The target was MxaD, a protein from Methylobacillus, and the binder was a 125-residue nanobody. The site combined one face of a helix with neighboring loops and strand residues, a largely nonpolar surface with a glutamate on the helix.

Target sequence: MVSSGINVDKQLSVRESVVLEASASEVWATIGLFGDMAWHPALASTEIVHGEEGQPGAMRVLTLKGGGTIHETLTAWDGQEMTLSYSITESVLPVSDYSATLSIQRDGSRSRVLWVSQFNRKPPSDDQAAIEAITGVFQSGLAQLKAVFR

Starting nanobody: QVQLQESGGGLVQAGGSLRLSCAASGRTLFLFSTGWFRQAPGKEREFVATINALVGKTYYTDSVKGRFTISRDNAKNTVYLQMNSLKPDDTAVYYCAATDFLYGDFRDPDGYYYWGQGTQVTVSS

Computed backbone of the complex, before any changes:
Amino acid sequence: MVSSGINVDKQLSVRESVVLEASASEVWATIGLFGDMAWHPALASTEIVHGEEGQPGAMRVLTLKGGGTIHETLTAWDGQEMTLSYSITESVLPVSDYSATLSIQRDGSRSRVLWVSQFNRKPPSDDQAAIEAITGVFQSGLAQLKAVFR
Amino acid sequence: QVQLQESGGGLVQAGGSLRLSCAASGRTLFLFSTGWFRQAPGKEREFVATINALVGKTYYTDSVKGRFTISRDNAKNTVYLQMNSLKPDDTAVYYCAATDFLYGDFRDPDGYYYWGQGTQVTVSS
Repeated sequence: MVSSGINVDKQLSVRESVVLEASASEVWATIGLFGDMAWHPALASTEIVHGEEGQPGAMRVLTLKGGGTIHETLTAWDGQEMTLSYSITESVLPVSDYSATLSIQRDGSRSRVLWVSQFNRKPPSDDQAAIEAITGVFQSGLAQLKAVFR
Repeated sequence: QVQLQESGGGLVQAGGSLRLSCAASGRTLFLFSTGWFRQAPGKEREFVATINALVGKTYYTDSVKGRFTISRDNAKNTVYLQMNSLKPDDTAVYYCAATDFLYGDFRDPDGYYYWGQGTQVTVSS
């Protein structure tokens, strides 16, 4: 079988981080579950709809409190490095070609959460709307973690 | 930061129509749930209608269903409330309000962060 890939130029990126007053393992216990994003204040629910927790290829559906869904596939998960990566397969958000990584780095007795994404806009939305949407998701989630892990 | 400016209020006879506009500056209303609330003298502010961020699903309080229509024009960054078959009970100050797509309690005025200054609608008998 011959597979051909199409390289998709991703012209947009959002990177956010926060330092938390908790150990990396404590934080990973909260954010490292692909099937459980109850920590994120914008979500009404998270559900694995295909595959298994922590296994690449697993699919989740996130339901926004304000309405609409985001369908995502886990592309990488590493409990030792405390890193997970995912892509969006369908979403109400104004983005396309989206991939992201959520990771934790030890910082002494504290931890640093890093959330990075690459994507394109989804027409008819412009680049600013796409960046604002992802920035809002990242910032609100990380702010909630800061409040919980003070 | 979103600044909201209402217009279109006024005095109208019962059975008449008015169209309220809520023009936004600073950020696109596509990323905001935008709604109309109203407050009559001596009463609490009540939900009238909202149009959700992104998908644009619409919701109405029961007393206005079939008479009021909310819509959004993304090119003009403006939300409209078309009010038909107006009744004296519709008399109130009407406020435009917006909250971002991350908040889900769009019927509760406490969930809205950005507010216009209001426009008076008066429906005479």

Numbering runs sequentially along each chain, without an antibody scheme. All structures and binding outcomes here came from a structure prediction model, and none was measured.

At the start, the binder's CDR1 met target P94, A129 and E132, with binder R27 forming a salt bridge to that glutamate. CDR2 touched target G66 and V92, while CDR3 reached target A42, L93, A133, G136 and V137. Each step made one or more swaps in the template, the best design so far, and was judged against it.

## Step 1: L102->Y

Binder L102, in CDR3, lay against target A42, G136 and V137. Tyrosine brought a large predicted loss, and the template stayed. No reliable pose emerged. A spot so close to the helix backbone may have lacked room for a long, rigid ring.

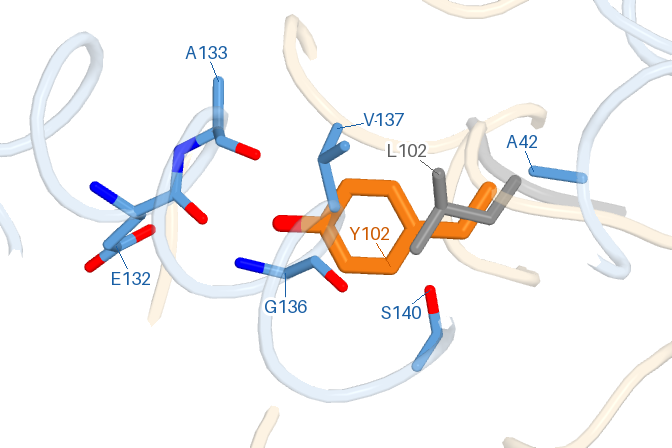
L102->Y overlaid on the template pose near target A42, G136 and V137, with the old side chain gray, the new one orange and target residues blue. Only one of the repeated predictions is pictured each time, with dashes for its possible hydrogen bonds; only those that persist from model to model count as bonds in the text.

## Step 2: L31->E

In CDR1, binder L31 rested on target A129 and E132. The variant ranked far lower and was dropped. It could not be placed with confidence, plausibly because the swap removed a nonpolar contact and put a negative charge beside the target's glutamate.

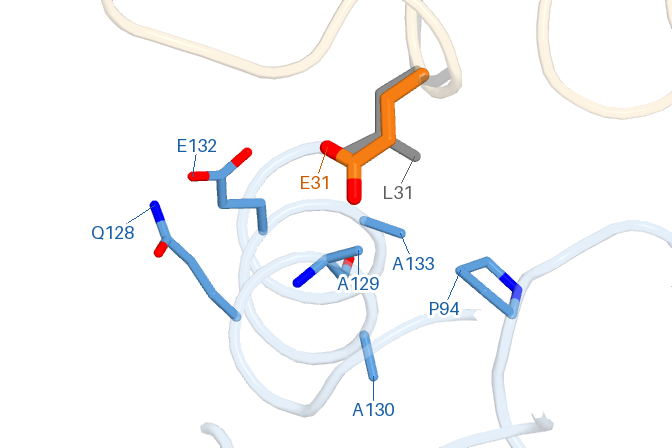
L31->E overlaid on the template pose near target P94, A129 and E132.

## Step 3: L31->S + N52->S + F101->Y

Binder L31 touched the target helix, N52 in CDR2 hydrogen-bonded to the backbone of target G66, and F101 in CDR3 covered target L93, A133 and V137. Together the swaps were predicted to impair binding severely, and none was kept. The pose became uncertain. The serines may have been too short, or the added hydroxyl unwelcome among nonpolar neighbors, but these effects could not be separated.

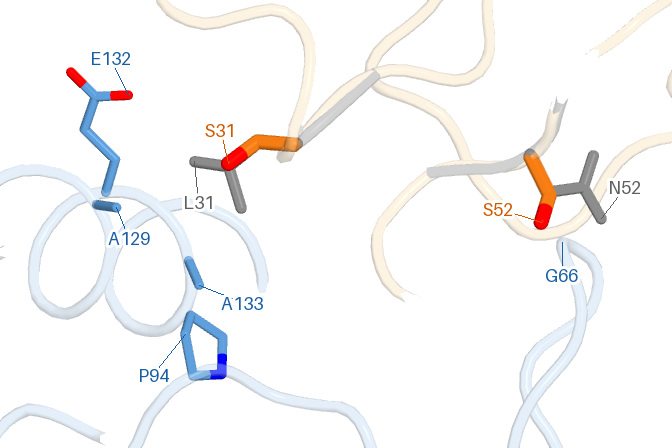
L31->S + N52->S overlaid on the template pose near target G66, A129 and E132.

## Step 4: F30->R

The ring of binder F30, in CDR1, leaned on target P94. Arginine was predicted to diminish binding greatly, so phenylalanine stayed. No dependable complex was modelled. Aromatic rings pair well with proline, and a flexible, charged chain was probably a poor substitute.

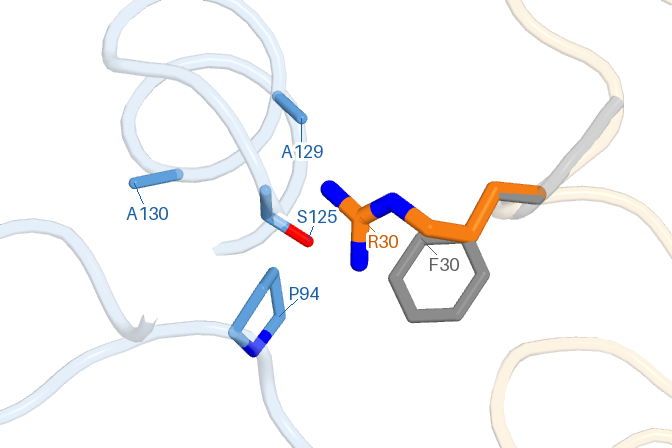
F30->R overlaid on the template pose near target P94, S125 and A129.

## Step 5: T99->I

Binder T99, near the start of CDR3, made no lasting contact with the target. Isoleucine gave a predicted gain and entered the template. It made no lasting contact either, so the interface did not explain the result. Better support for the loop from within the nanobody was one possibility.

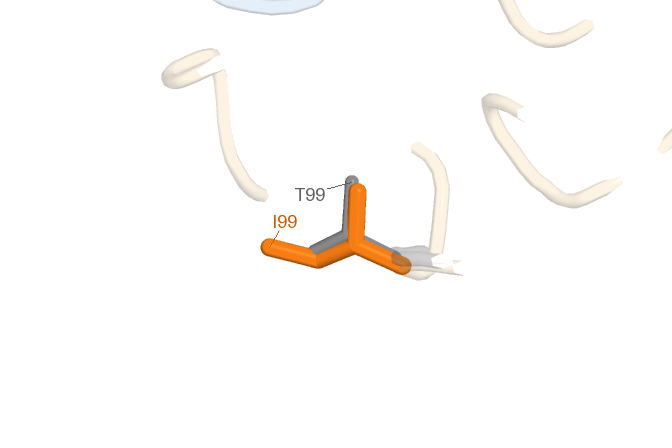
T99->I, with no target residue near enough to draw.

## Step 6: N52->T

Binder N52 supplied CDR2's hydrogen bond to the backbone of target G66. The threonine variant ranked higher and became the template, now carrying I99 and T52. Threonine only grazed target G66, while binder R27 added close packing to its salt bridge with target E132. The asparagine's bond was apparently dispensable, and a compact, branched residue may have let the binder settle differently.

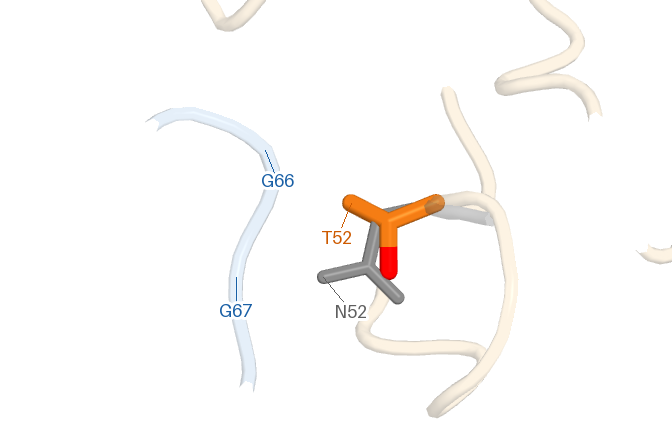
N52->T beside target G66 and G67.

## Step 7: F30->I

This swap replaced binder F30, the ring against target P94, with a branched aliphatic chain. The result was a predicted loss, and the template was unchanged. Isoleucine gave up the proline contact and merely brushed target S125. Hydrophobicity alone seemed insufficient here without the reach or flat face of the ring.

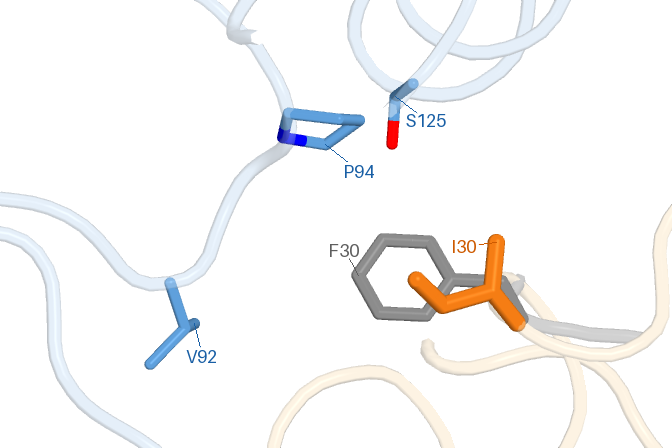
F30->I near target V92, P94 and S125.

## Step 8: T28->A + F30->M + L54->V

In CDR1, binder T28 skimmed target A129 and F30 met target P94, while L54 in CDR2 sat on target V92. The combination ranked far lower and was set aside. It yielded no trustworthy pose. Removing the ring and shortening the leucine may both have loosened the hold on the same target loop, though neither swap was tested alone.

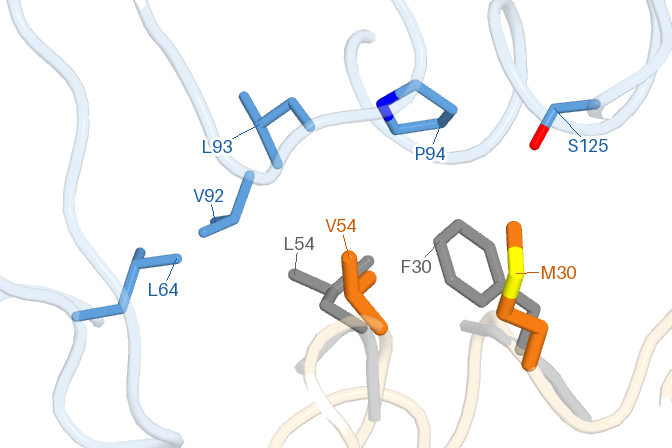
L54->V + F30->M overlaid on the template pose near target V92, L93 and P94.

## Step 9: F101->T + L102->T + G104->W

All three swaps fell in CDR3. Binder F101 and L102 covered the nonpolar patch around target V137, and binder G104 lightly touched target K65 and G66. A large predicted loss followed, leaving the template as it was. The binder had no convincing placement. Two small polar residues probably covered the patch poorly, and tryptophan could also have crowded or distorted the loop.

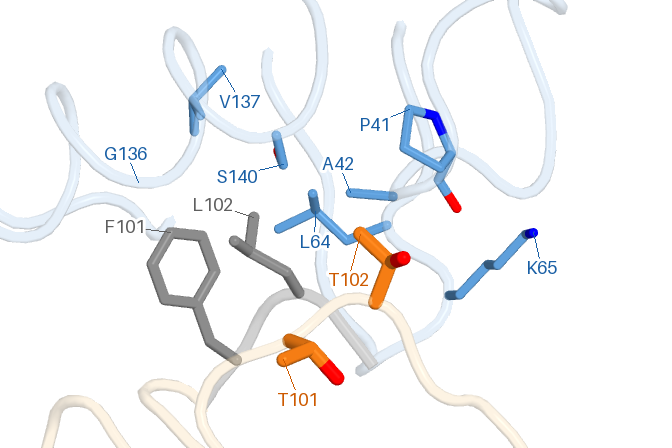
L102->T + F101->T overlaid on the template pose near target A42, L64 and V137.

## Step 10: R107->D + G111->S + Y113->D

Binder R107, G111 and Y113 lay later in CDR3, and none consistently touched the target. Predicted binding was about the same, and the swaps were not adopted. The new residues also stayed off the interface, which likely explained why so marked a shift toward negative charge was tolerated.

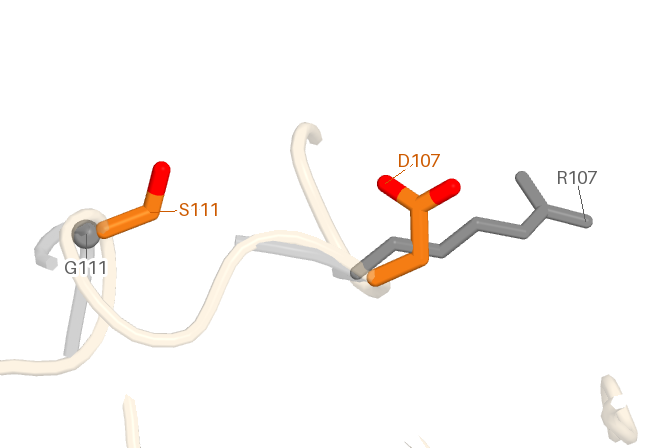
R107->D + G111->S, with no target residue within drawing range.

## Step 11: L29->I

Binder L29 sat in CDR1 without a regular partner on the target. The variant ranked about level with the template, which was retained. Isoleucine found no partner either, and exchanging isomers there presumably altered little.

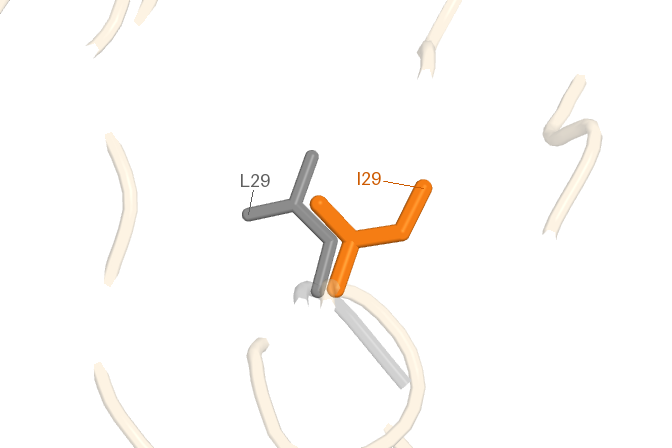
L29->I, with no target residue close enough to show.

## Step 12: F30->E + V55->L + L102->R

Each binder loop received a swap: F30 had rested on target P94, V55 on target V92, and L102 on target A42, G136 and V137. The set was predicted to impair binding sharply and was discarded. No pose was secure enough to interpret. Charges at two nonpolar contacts seemed the likeliest cause, with the effect of binder L55 unknown.

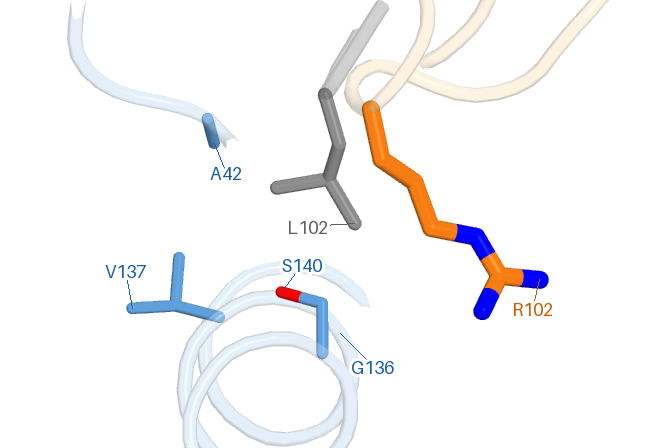
L102->R overlaid on the template pose near target A42, G136, V137 and S140.

## Step 13: F32->Y + L54->F + Y103->S

Binder F32 in CDR1 had no persistent target contact, L54 in CDR2 lay on target V92, and Y103 in CDR3 just reached target G66. These swaps were predicted to boost binding, and all three joined the template.

Binder Y32 hydrogen-bonded to target E132, F54 spread across target L64, V92 and L93, and S103 held no stable contact. Elsewhere, binder T52 now pressed against target G66 and hydrogen-bonded to its backbone, and binder F101 reached target L64. Binder F30 left target P94, and binder V55 left target V92. The larger ring at 54 and the new hydroxyl at 32 were both plausible contributors, but no variant isolated any of the three swaps.

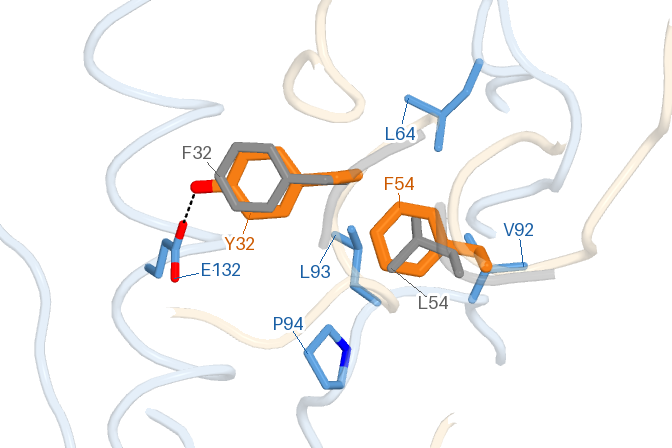
L54->F + F32->Y with target L64, V92, L93, P94 and E132.

## Step 14: T52->H

Binder T52 now nestled against target G66 and bonded to its backbone. Histidine ranked far lower, so threonine remained. The hydrogen bond survived, but the packing on that glycine did not. Binder F54, V55 and F106 also lost their respective contacts with target L64, G67 and K65. The bulkier ring probably held the binder away from this stretch of the target.

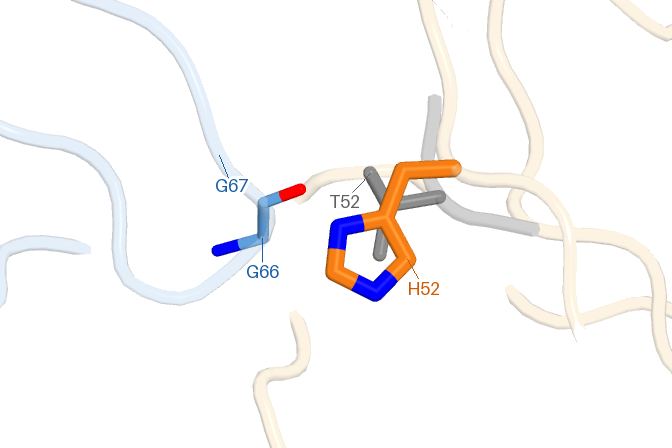
T52->H beside target G66 and G67.

## Step 15: F101->S

Binder F101 spanned target L64, L93, A133 and V137. Serine produced a large predicted loss and was not kept. The complex no longer had a well-defined pose. A small polar side chain presumably could not fill the space where the ring had linked strand, loop and helix.

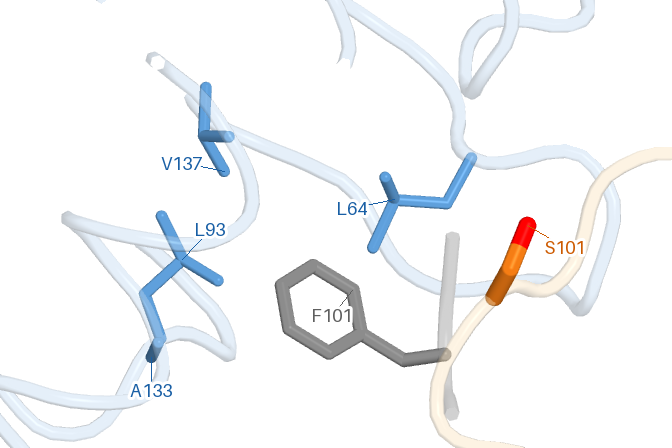
F101->S overlaid on the template pose near target L64, L93, A133 and V137.

## The resulting design

The best design was the template from step 13, carrying F32->Y + N52->T + L54->F + T99->I + Y103->S. It ranked far higher than the start, and its interface was predicted with confidence.

Final nanobody: QVQLQESGGGLVQAGGSLRLSCAASGRTLFLYSTGWFRQAPGKEREFVATITAFVGKTYYTDSVKGRFTISRDNAKNTVYLQMNSLKPDDTAVYYCAAIDFLSGDFRDPDGYYYWGQGTQVTVSS

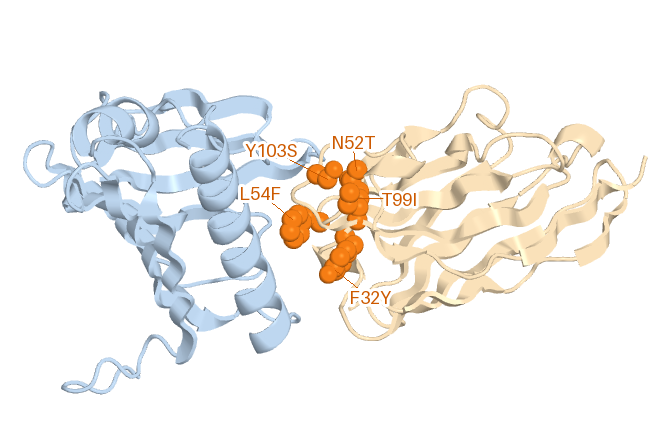
The whole final complex, with the target pale blue, the binder pale orange and side chains that differ from the start as orange spheres.

The predictions favored a hydrophobic center on the binder: F54 and F101 over target L64 and L93, with F101 and L102 extending onto the helix around target V137. Size mattered, since serine at 101 and tyrosine at 102 each brought a large predicted loss. Beside target G66, compact threonine at binder 52 was preferred to asparagine or histidine. Around target E132, the favored arrangement combined a salt bridge from binder R27, a hydrogen bond from Y32 and nonpolar contact from L31, although Y32, like F54, was only tested within a group.

Isoleucine was favored at binder 99 without a direct contact. Phenylalanine outranked the replacements tried at binder 30, though all were tested before it left the target's proline. Binder 29, 107, 111 and 113 tolerated the swaps made there. The predictions argued against putting charge into the nonpolar contacts, shrinking the central ring at 101, or adding bulk at 52 and 102, where the binder lay against the target's glycines.